Substitutions in a minibinder against an archaeal phosphoglycolate phosphatase

The binder covered a largely hydrophobic surface of the phosphatase, formed by several helices and their connecting loops. This 75-residue minibinder met it mainly with one helix and neighbouring strands. All structures and binding effects described here were predicted by computation, and none was measured.

Target sequence: MIKLIIFDFDGTLVDTKEMIFKIIKDTFNKFNYQITSALIKEHLGNSPIRGTLKHLGINQKHIESVVSHSNAQTIKLSKKIKQAESLLVLKKLKQNKIILSNNVSQFINAVLENLGITFFDKVYGAEDFETKEQKIKQIMKKEKLFPNEIIYVGDKTVDVDVARSVRCVSVIISHKASWSTRKEVAAKHPDFIIKDFSELPKIVNELN

Starting binder: RRRRRRRRRRRTETFEFRFKNGGRIRPFRVTFTTDADGSNVSVIIEPANGDSSDVSPDELALVLFLLHFRETFFN

Predicted complex (target, then binder):
Amino acid sequence: MIKLIIFDFDGTLVDTKEMIFKIIKDTFNKFNYQITSALIKEHLGNSPIRGTLKHLGINQKHIESVVSHSNAQTIKLSKKIKQAESLLVLKKLKQNKIILSNNVSQFINAVLENLGITFFDKVYGAEDFETKEQKIKQIMKKEKLFPNEIIYVGDKTVDVDVARSVRCVSVIISHKASWSTRKEVAAKHPDFIIKDFSELPKIVNELN
Amino acid sequence: RRRRRRRRRRRTETFEFRFKNGGRIRPFRVTFTTDADGSNVSVIIEPANGDSSDVSPDELALVLFLLHFRETFFN
């Protein structure tokens, strides 16, 4: 019986691609450098070493300036972020629903507030965990959940790796907001691939 | 029976970032090294493809900025 559904945020619940490209290009231009959308997409691909920047402790003047500018622009642009078309279907699910994201919770909450979305029980941002895998294991222990009682929902190949690492059910949405292609995700062999969230209630009923 | 002493295994990943300054595309080699448990992280950012120019503070900041976005939105 499914008791908890965990959602990634960027690319899964909302489409952040245009914002990301704008912020990166504007930041590079501020420093008299240029980067194309093609290079941004190439550079922001999957990385097997995750969570590493939190531990570097790099606190150089230039890093602080770039990150501060990025954060300010991210918050300012949060009002323009669009939800996934089928997102409101999730309101009908009786299971507890949480967000687990490497983004900062301030940004996530700003976007949710702007969209009027109030049905997630908890938001865990980057400041709340070391790795998604570790956080999911902590939740399982605290809530006394078995892995097969949890669905992890994402849009990227790395989301399959997260779910597999903790042995919970993987559901990958392949829609307009997604960063990974359906072909890329299928090659990772998730438990389910869906086109929109209207398919999720059926999956929950099948696993119950 | 001899207890096997496990050496600390460090994992290394290397990839390249490229961006443009004044009409010139400049490649950077980024090397992450971490212990198997994710501790003791180090990163090396250096010119790639035989470029002997030092990485400027601005270039370092921009490479770290891209890594920040990669971790935030893709990991």

Each step made substitutions in the incumbent, the best binder up to that point.

1. Phe74, at the end of the binder's helix, packed against target Leu44 and Trp179. Changing Phe74 to Pro made predicted affinity fall sharply, and no reliable complex emerged. Proline lacks a backbone NH and has little reach, so it probably disturbed the helix end and gave up that packing.

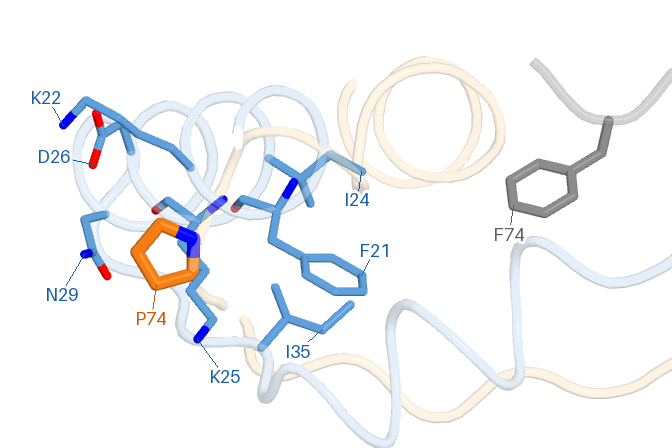
Phe74 to Pro, overlaid on the incumbent's pose near target Phe21, Lys22 and Lys25, with the old side chain gray, the new one orange and target residues blue. In every panel, a dashed line is a polar contact in that particular model; the text counts only contacts that most of the models share.

2. Leu62 to Ile, Glu71 to Gln and Asn75 to Glu were combined. In the helix, Leu62 touched target Phe28, Phe31 and Tyr33, while Glu71 hydrogen-bonded to target Thr52 and Leu53. The backbone of terminal Asn75 bonded to target Asn102. The set was expected to hurt badly. With no dependable pose, the cause stayed unclear, although β-branched isoleucine generally suits helices less well than leucine.

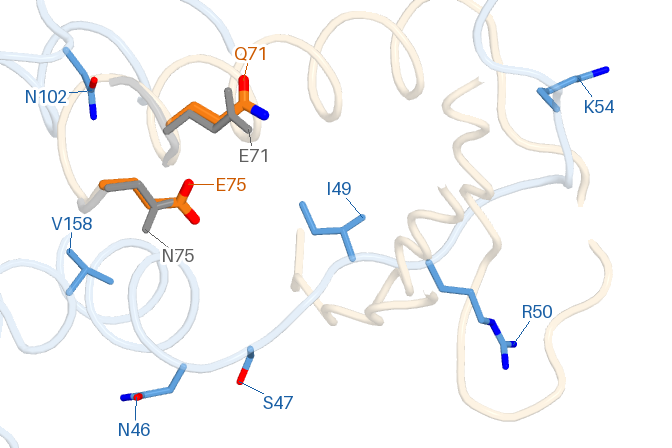
Asn75 to Glu and Glu71 to Gln, with target Ile49, Arg50 and Asn102.

3. This step took Phe19 to Trp in the first strand, and Leu67 to Trp and Thr72 to Ser in the helix. Phe19 had rested on target Phe28, Tyr33 and Ile35, Leu67 on target Leu53, and Thr72 on target Asn103. Predicted affinity dropped steeply, and the binder could not be placed with confidence. The bulky indoles may have crowded the interface.

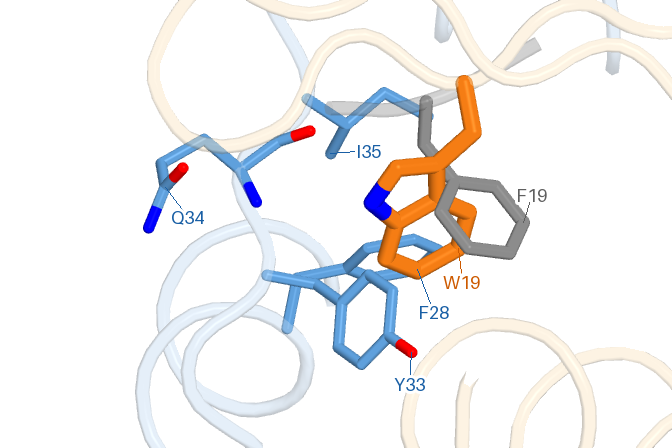
Phe19 to Trp, overlaid on the incumbent's pose beside target Phe28, Tyr33 and Ile35.

4. Glu71 to Met was tried alone, removing the carboxylate that lay against target Gly51, Thr52 and Leu53. It was expected to help, and the variant became the incumbent. Methionine lost the hydrogen bonds but kept the packing and also reached target Ile49. A flexible, nonpolar chain probably suited this loop better than a charge that had to shed water.

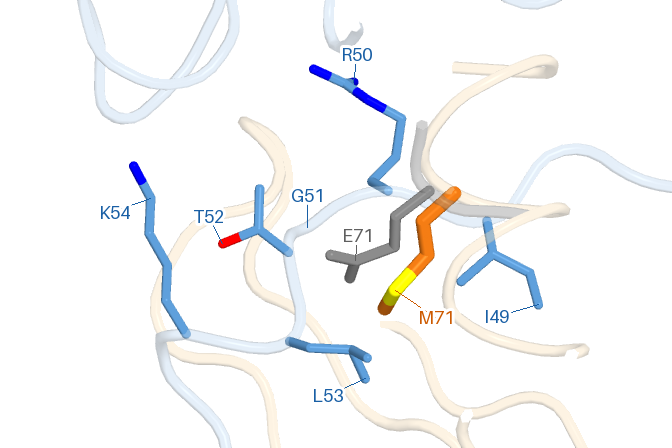
Glu71 to Met, with the target loop from Ile49 to Lys54.

5. The strands received Phe17 to Gln and Phe32 to Trp. The first ring had packed on target His43, the second on target Ile49 and Arg50. A large fall in predicted affinity followed, with no trustworthy pose. Lost hydrophobic contact at 17 or excess bulk at 32 could have been responsible.

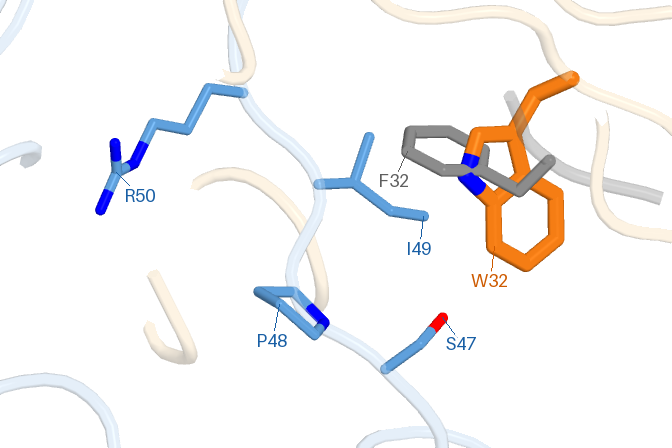
Phe32 to Trp, beside target Pro48, Ile49 and Arg50.

6. Asn21 to Ser, Arg70 to Gln and Thr72 to Asn came together. Asn21, in the first strand, touched target Tyr33, and Thr72 touched target Asn103. Helix residue Arg70 hydrogen-bonded to the backbone of target His43 and Ser47. Predicted affinity fell. Ser21 kept its contact, but Gln70 only leaned on target Ser47, and Asn72 merely grazed target Asn102 and Asn103. The missing arginine bonds were a plausible, unisolated cause.

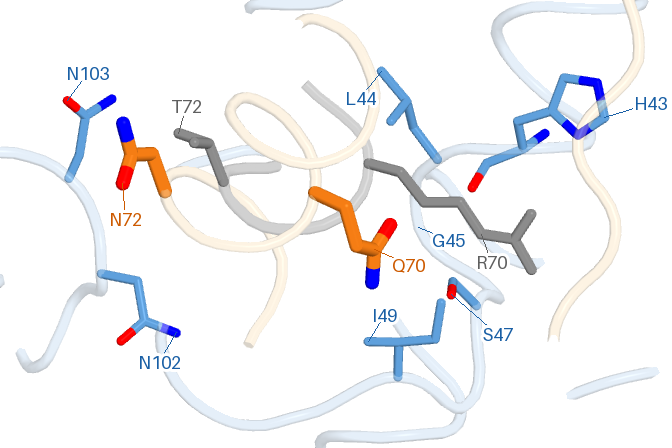
Arg70 to Gln and Thr72 to Asn, with target His43, Ser47 and Asn103.

7. Asn21 to Lys, beside target Tyr33, was paired with Phe73 to Tyr, whose helix-borne ring lay among target Asp10, Thr16, Met19, Ile20 and Asn103. Predicted affinity rose, and both were carried forward. Lys21 still packed on target Tyr33, while Tyr73 stayed against target Asp10 and Ile20 and hydrogen-bonded to Asn103. A hydroxyl may have suited this partly polar pocket, though credit belonged to the pair.

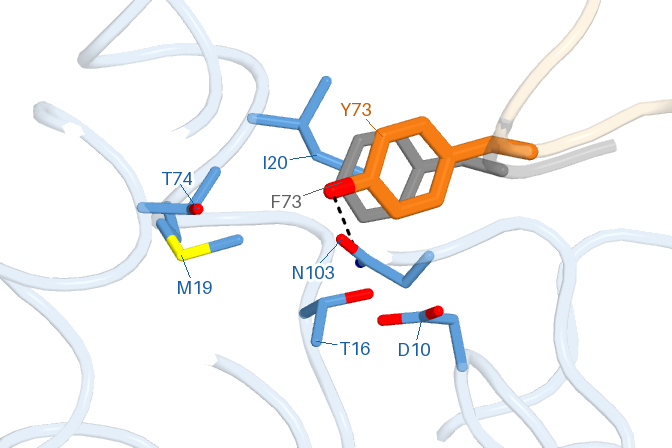
Phe73 to Tyr, among target Asp10, Met19, Ile20 and Asn103.

8. Next came Arg18 to Ser and Phe74 to Met. Arg18, in the first strand, formed a salt bridge with target Glu42 and touched His43; Phe74 lay on target Leu44 and Trp179. Together they were expected to hurt. Met74 retained the ring's partners, whereas Ser18 kept only a backbone bond to target His43, making the lost salt bridge the likelier cause.

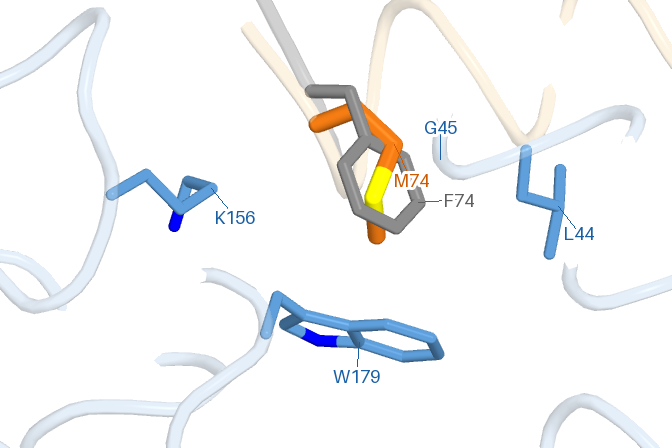
Phe74 to Met, with target Leu44, Lys156 and Trp179.

9. The substitutions were Thr34 to Gln, Leu62 to Trp and Met71 to Leu. Thr34, in the second strand, brushed target Arg50; Leu62 sat among target Phe28, Phe31 and Tyr33; Met71 lined the target loop from Ile49 to Leu53. Predicted affinity plunged, leaving no credible pose. Tryptophan may have overfilled the aromatic cluster, but the other changes could also have contributed.

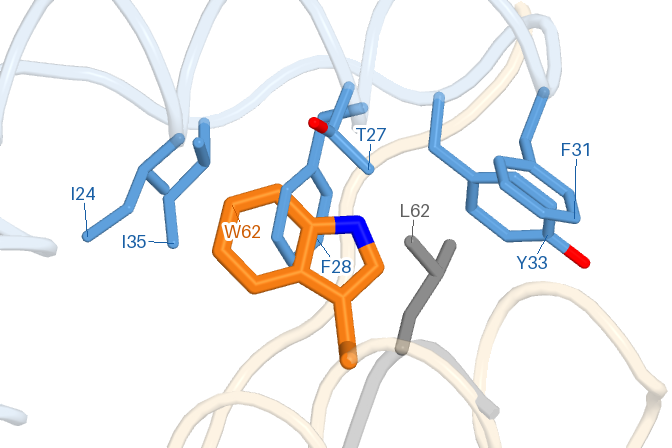
Leu62 to Trp, overlaid on the incumbent's pose beside target Phe28, Phe31 and Tyr33.

10. Glu59 to Gly accompanied Phe74 to Tyr. Early in the helix, Glu59 packed on and hydrogen-bonded to target Tyr33; Phe74 touched target Leu44 and Trp179. This pair was expected to hurt severely. Gly59 kept just a backbone bond, while Tyr74 added contacts with target Gly45 and Asn46. Glycine may have loosened the helix, or the hydroxyl may have fitted poorly.

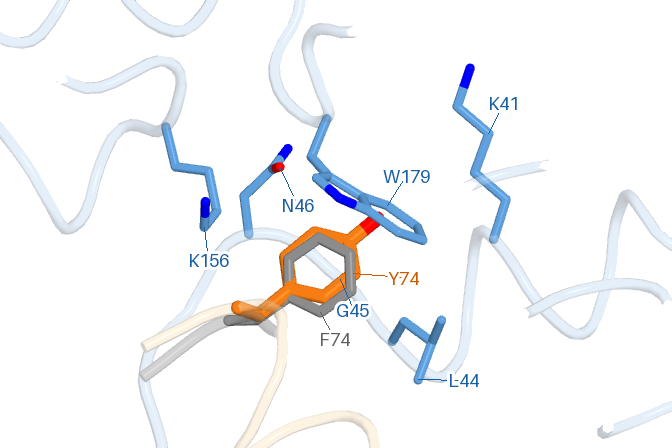
Phe74 to Tyr, with target Leu44, Gly45, Asn46 and Trp179.

11. Phe17 to Met alone replaced the ring on target His43. Predicted affinity held roughly level, and the incumbent stayed. Methionine packed on the same histidine, suggesting that this site did not require an aromatic ring.

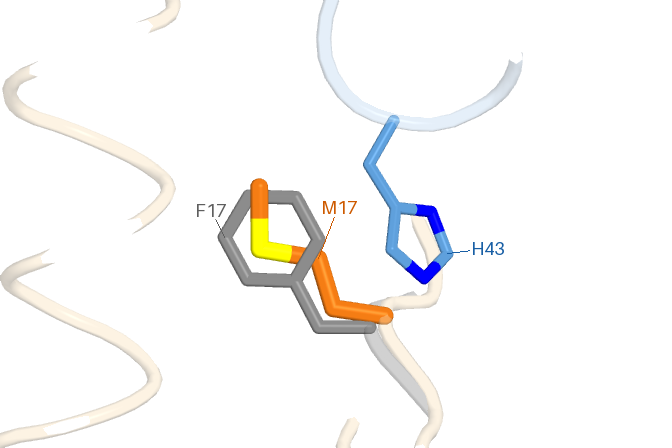
Phe17 to Met, against target His43.

12. Phe19 to Met, Asp58 to Trp and Leu62 to Phe all faced the target's aromatic cluster. Phe19 had touched target Phe28, Tyr33 and Ile35; Asp58, early in the helix, target Phe31; and Leu62, all the cluster's rings. Predicted affinity fell far, and the placement became unreliable. Crowding was possible, but position 62 never changed alone.

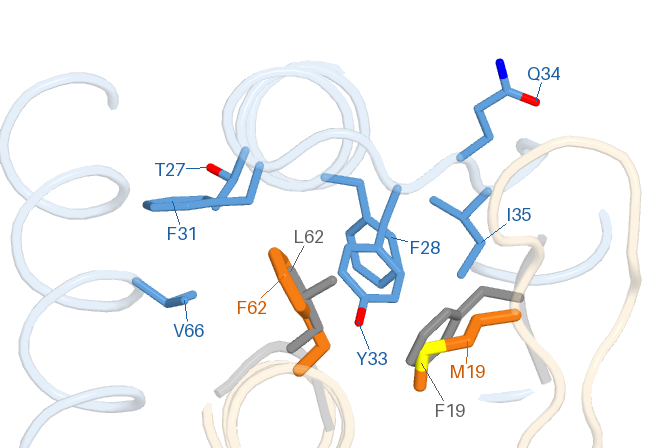
Leu62 to Phe and Phe19 to Met, with target Phe28, Phe31 and Tyr33.

13. Phe74 to Met was tested by itself, at the contact with target Leu44 and Trp179. It was expected to make little difference and was not adopted. Methionine preserved that packing, apparently an adequate stand-in for the ring. This pointed to Arg18 to Ser as the main cost in step 8.

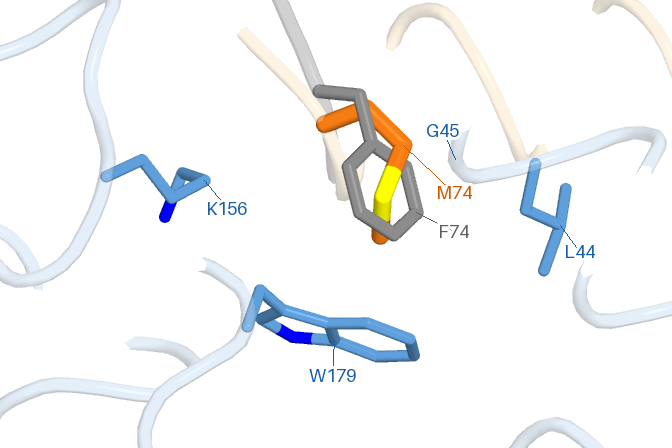
Phe74 to Met, near target Leu44, Gly45 and Trp179.

14. Phe19 to Met was joined by Arg70 to Ile. Phe19 packed on target Phe28, Tyr33 and Ile35, and Arg70 bonded to the backbone of target His43 and Ser47. Predicted affinity declined. Met19 no longer reached target Ile35, and Ile70 packed on target His43 and Leu44 without hydrogen bonds. Either loss could have mattered, the latter echoing step 6.

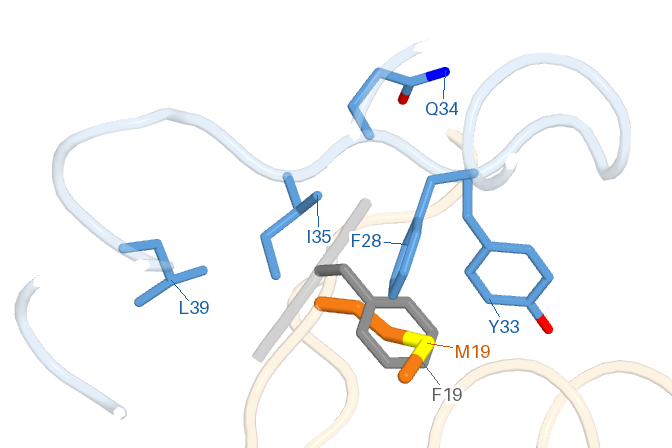
Phe19 to Met, with target Phe28, Tyr33 and Ile35.

15. Lys20 to Tyr, Asn40 to Val and Phe74 to Met were made together. Lys20, in the first strand, paired backbone to backbone with target Gln34; loop residue Asn40 hydrogen-bonded to target Thr52; Phe74 touched target Leu44 and Trp179. The combination was expected to help and became the incumbent. Tyr20 kept the pairing and reached target Leu39, Val40 packed on target Gly51, Thr52 and Leu56, and Met74 held its site. Since Met74 alone had been neutral, added nonpolar packing at 20, 40 or both probably explained the gain.

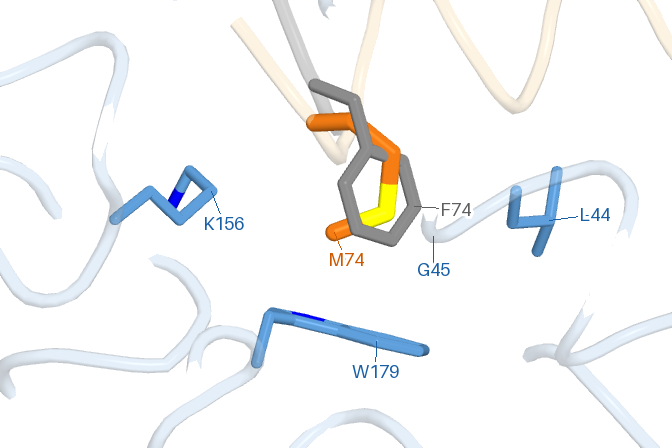
Phe74 to Met, shown with target Leu44, Gly45, Lys156 and Trp179.

The design from step 15 was the best overall, with a confidently modelled interface and far higher predicted affinity than the start. It carried Tyr20, Lys21, Val40, Met71, Tyr73 and Met74.

Final binder: RRRRRRRRRRRTETFEFRFYKGGRIRPFRVTFTTDADGSVVSVIIEPANGDSSDVSPDELALVLFLLHFRMTYMN

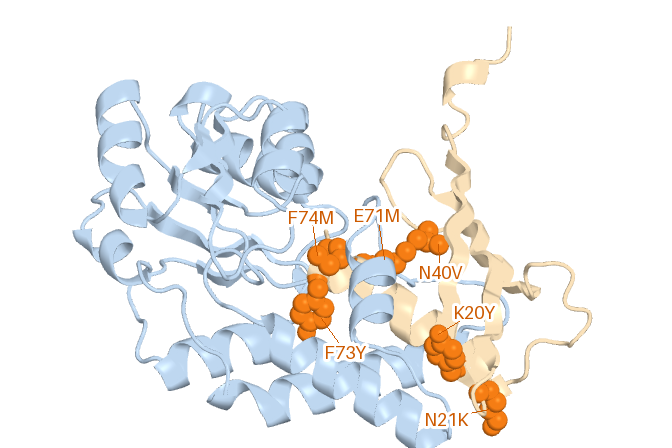
The whole final complex, with the target pale blue, the binder pale orange and side chains that differ from the start as orange spheres.

The predictions favored a hydrophobic core, with binder Phe19, Leu62, Phe65, Leu66 and Phe69 covering the target surface from Ile20 to Ile35, although the last three were never varied. Methionine at binder position 71, against the target loop from Ile49 to Leu53, was the only gain shown in isolation. Tyr20, Val40, Lys21 and Tyr73 were favored as parts of combinations. Positions 17 and 74 accepted either phenylalanine or methionine.

Among polar contacts, the predictions favored keeping binder Arg18 for target Glu42 and, less certainly, Arg70 for the target backbone and Glu59 for target Tyr33. They argued against proline at 74, and against the combinations that put glycine in the helix or larger aromatic rings at 19, 32, 58, 62 or 67.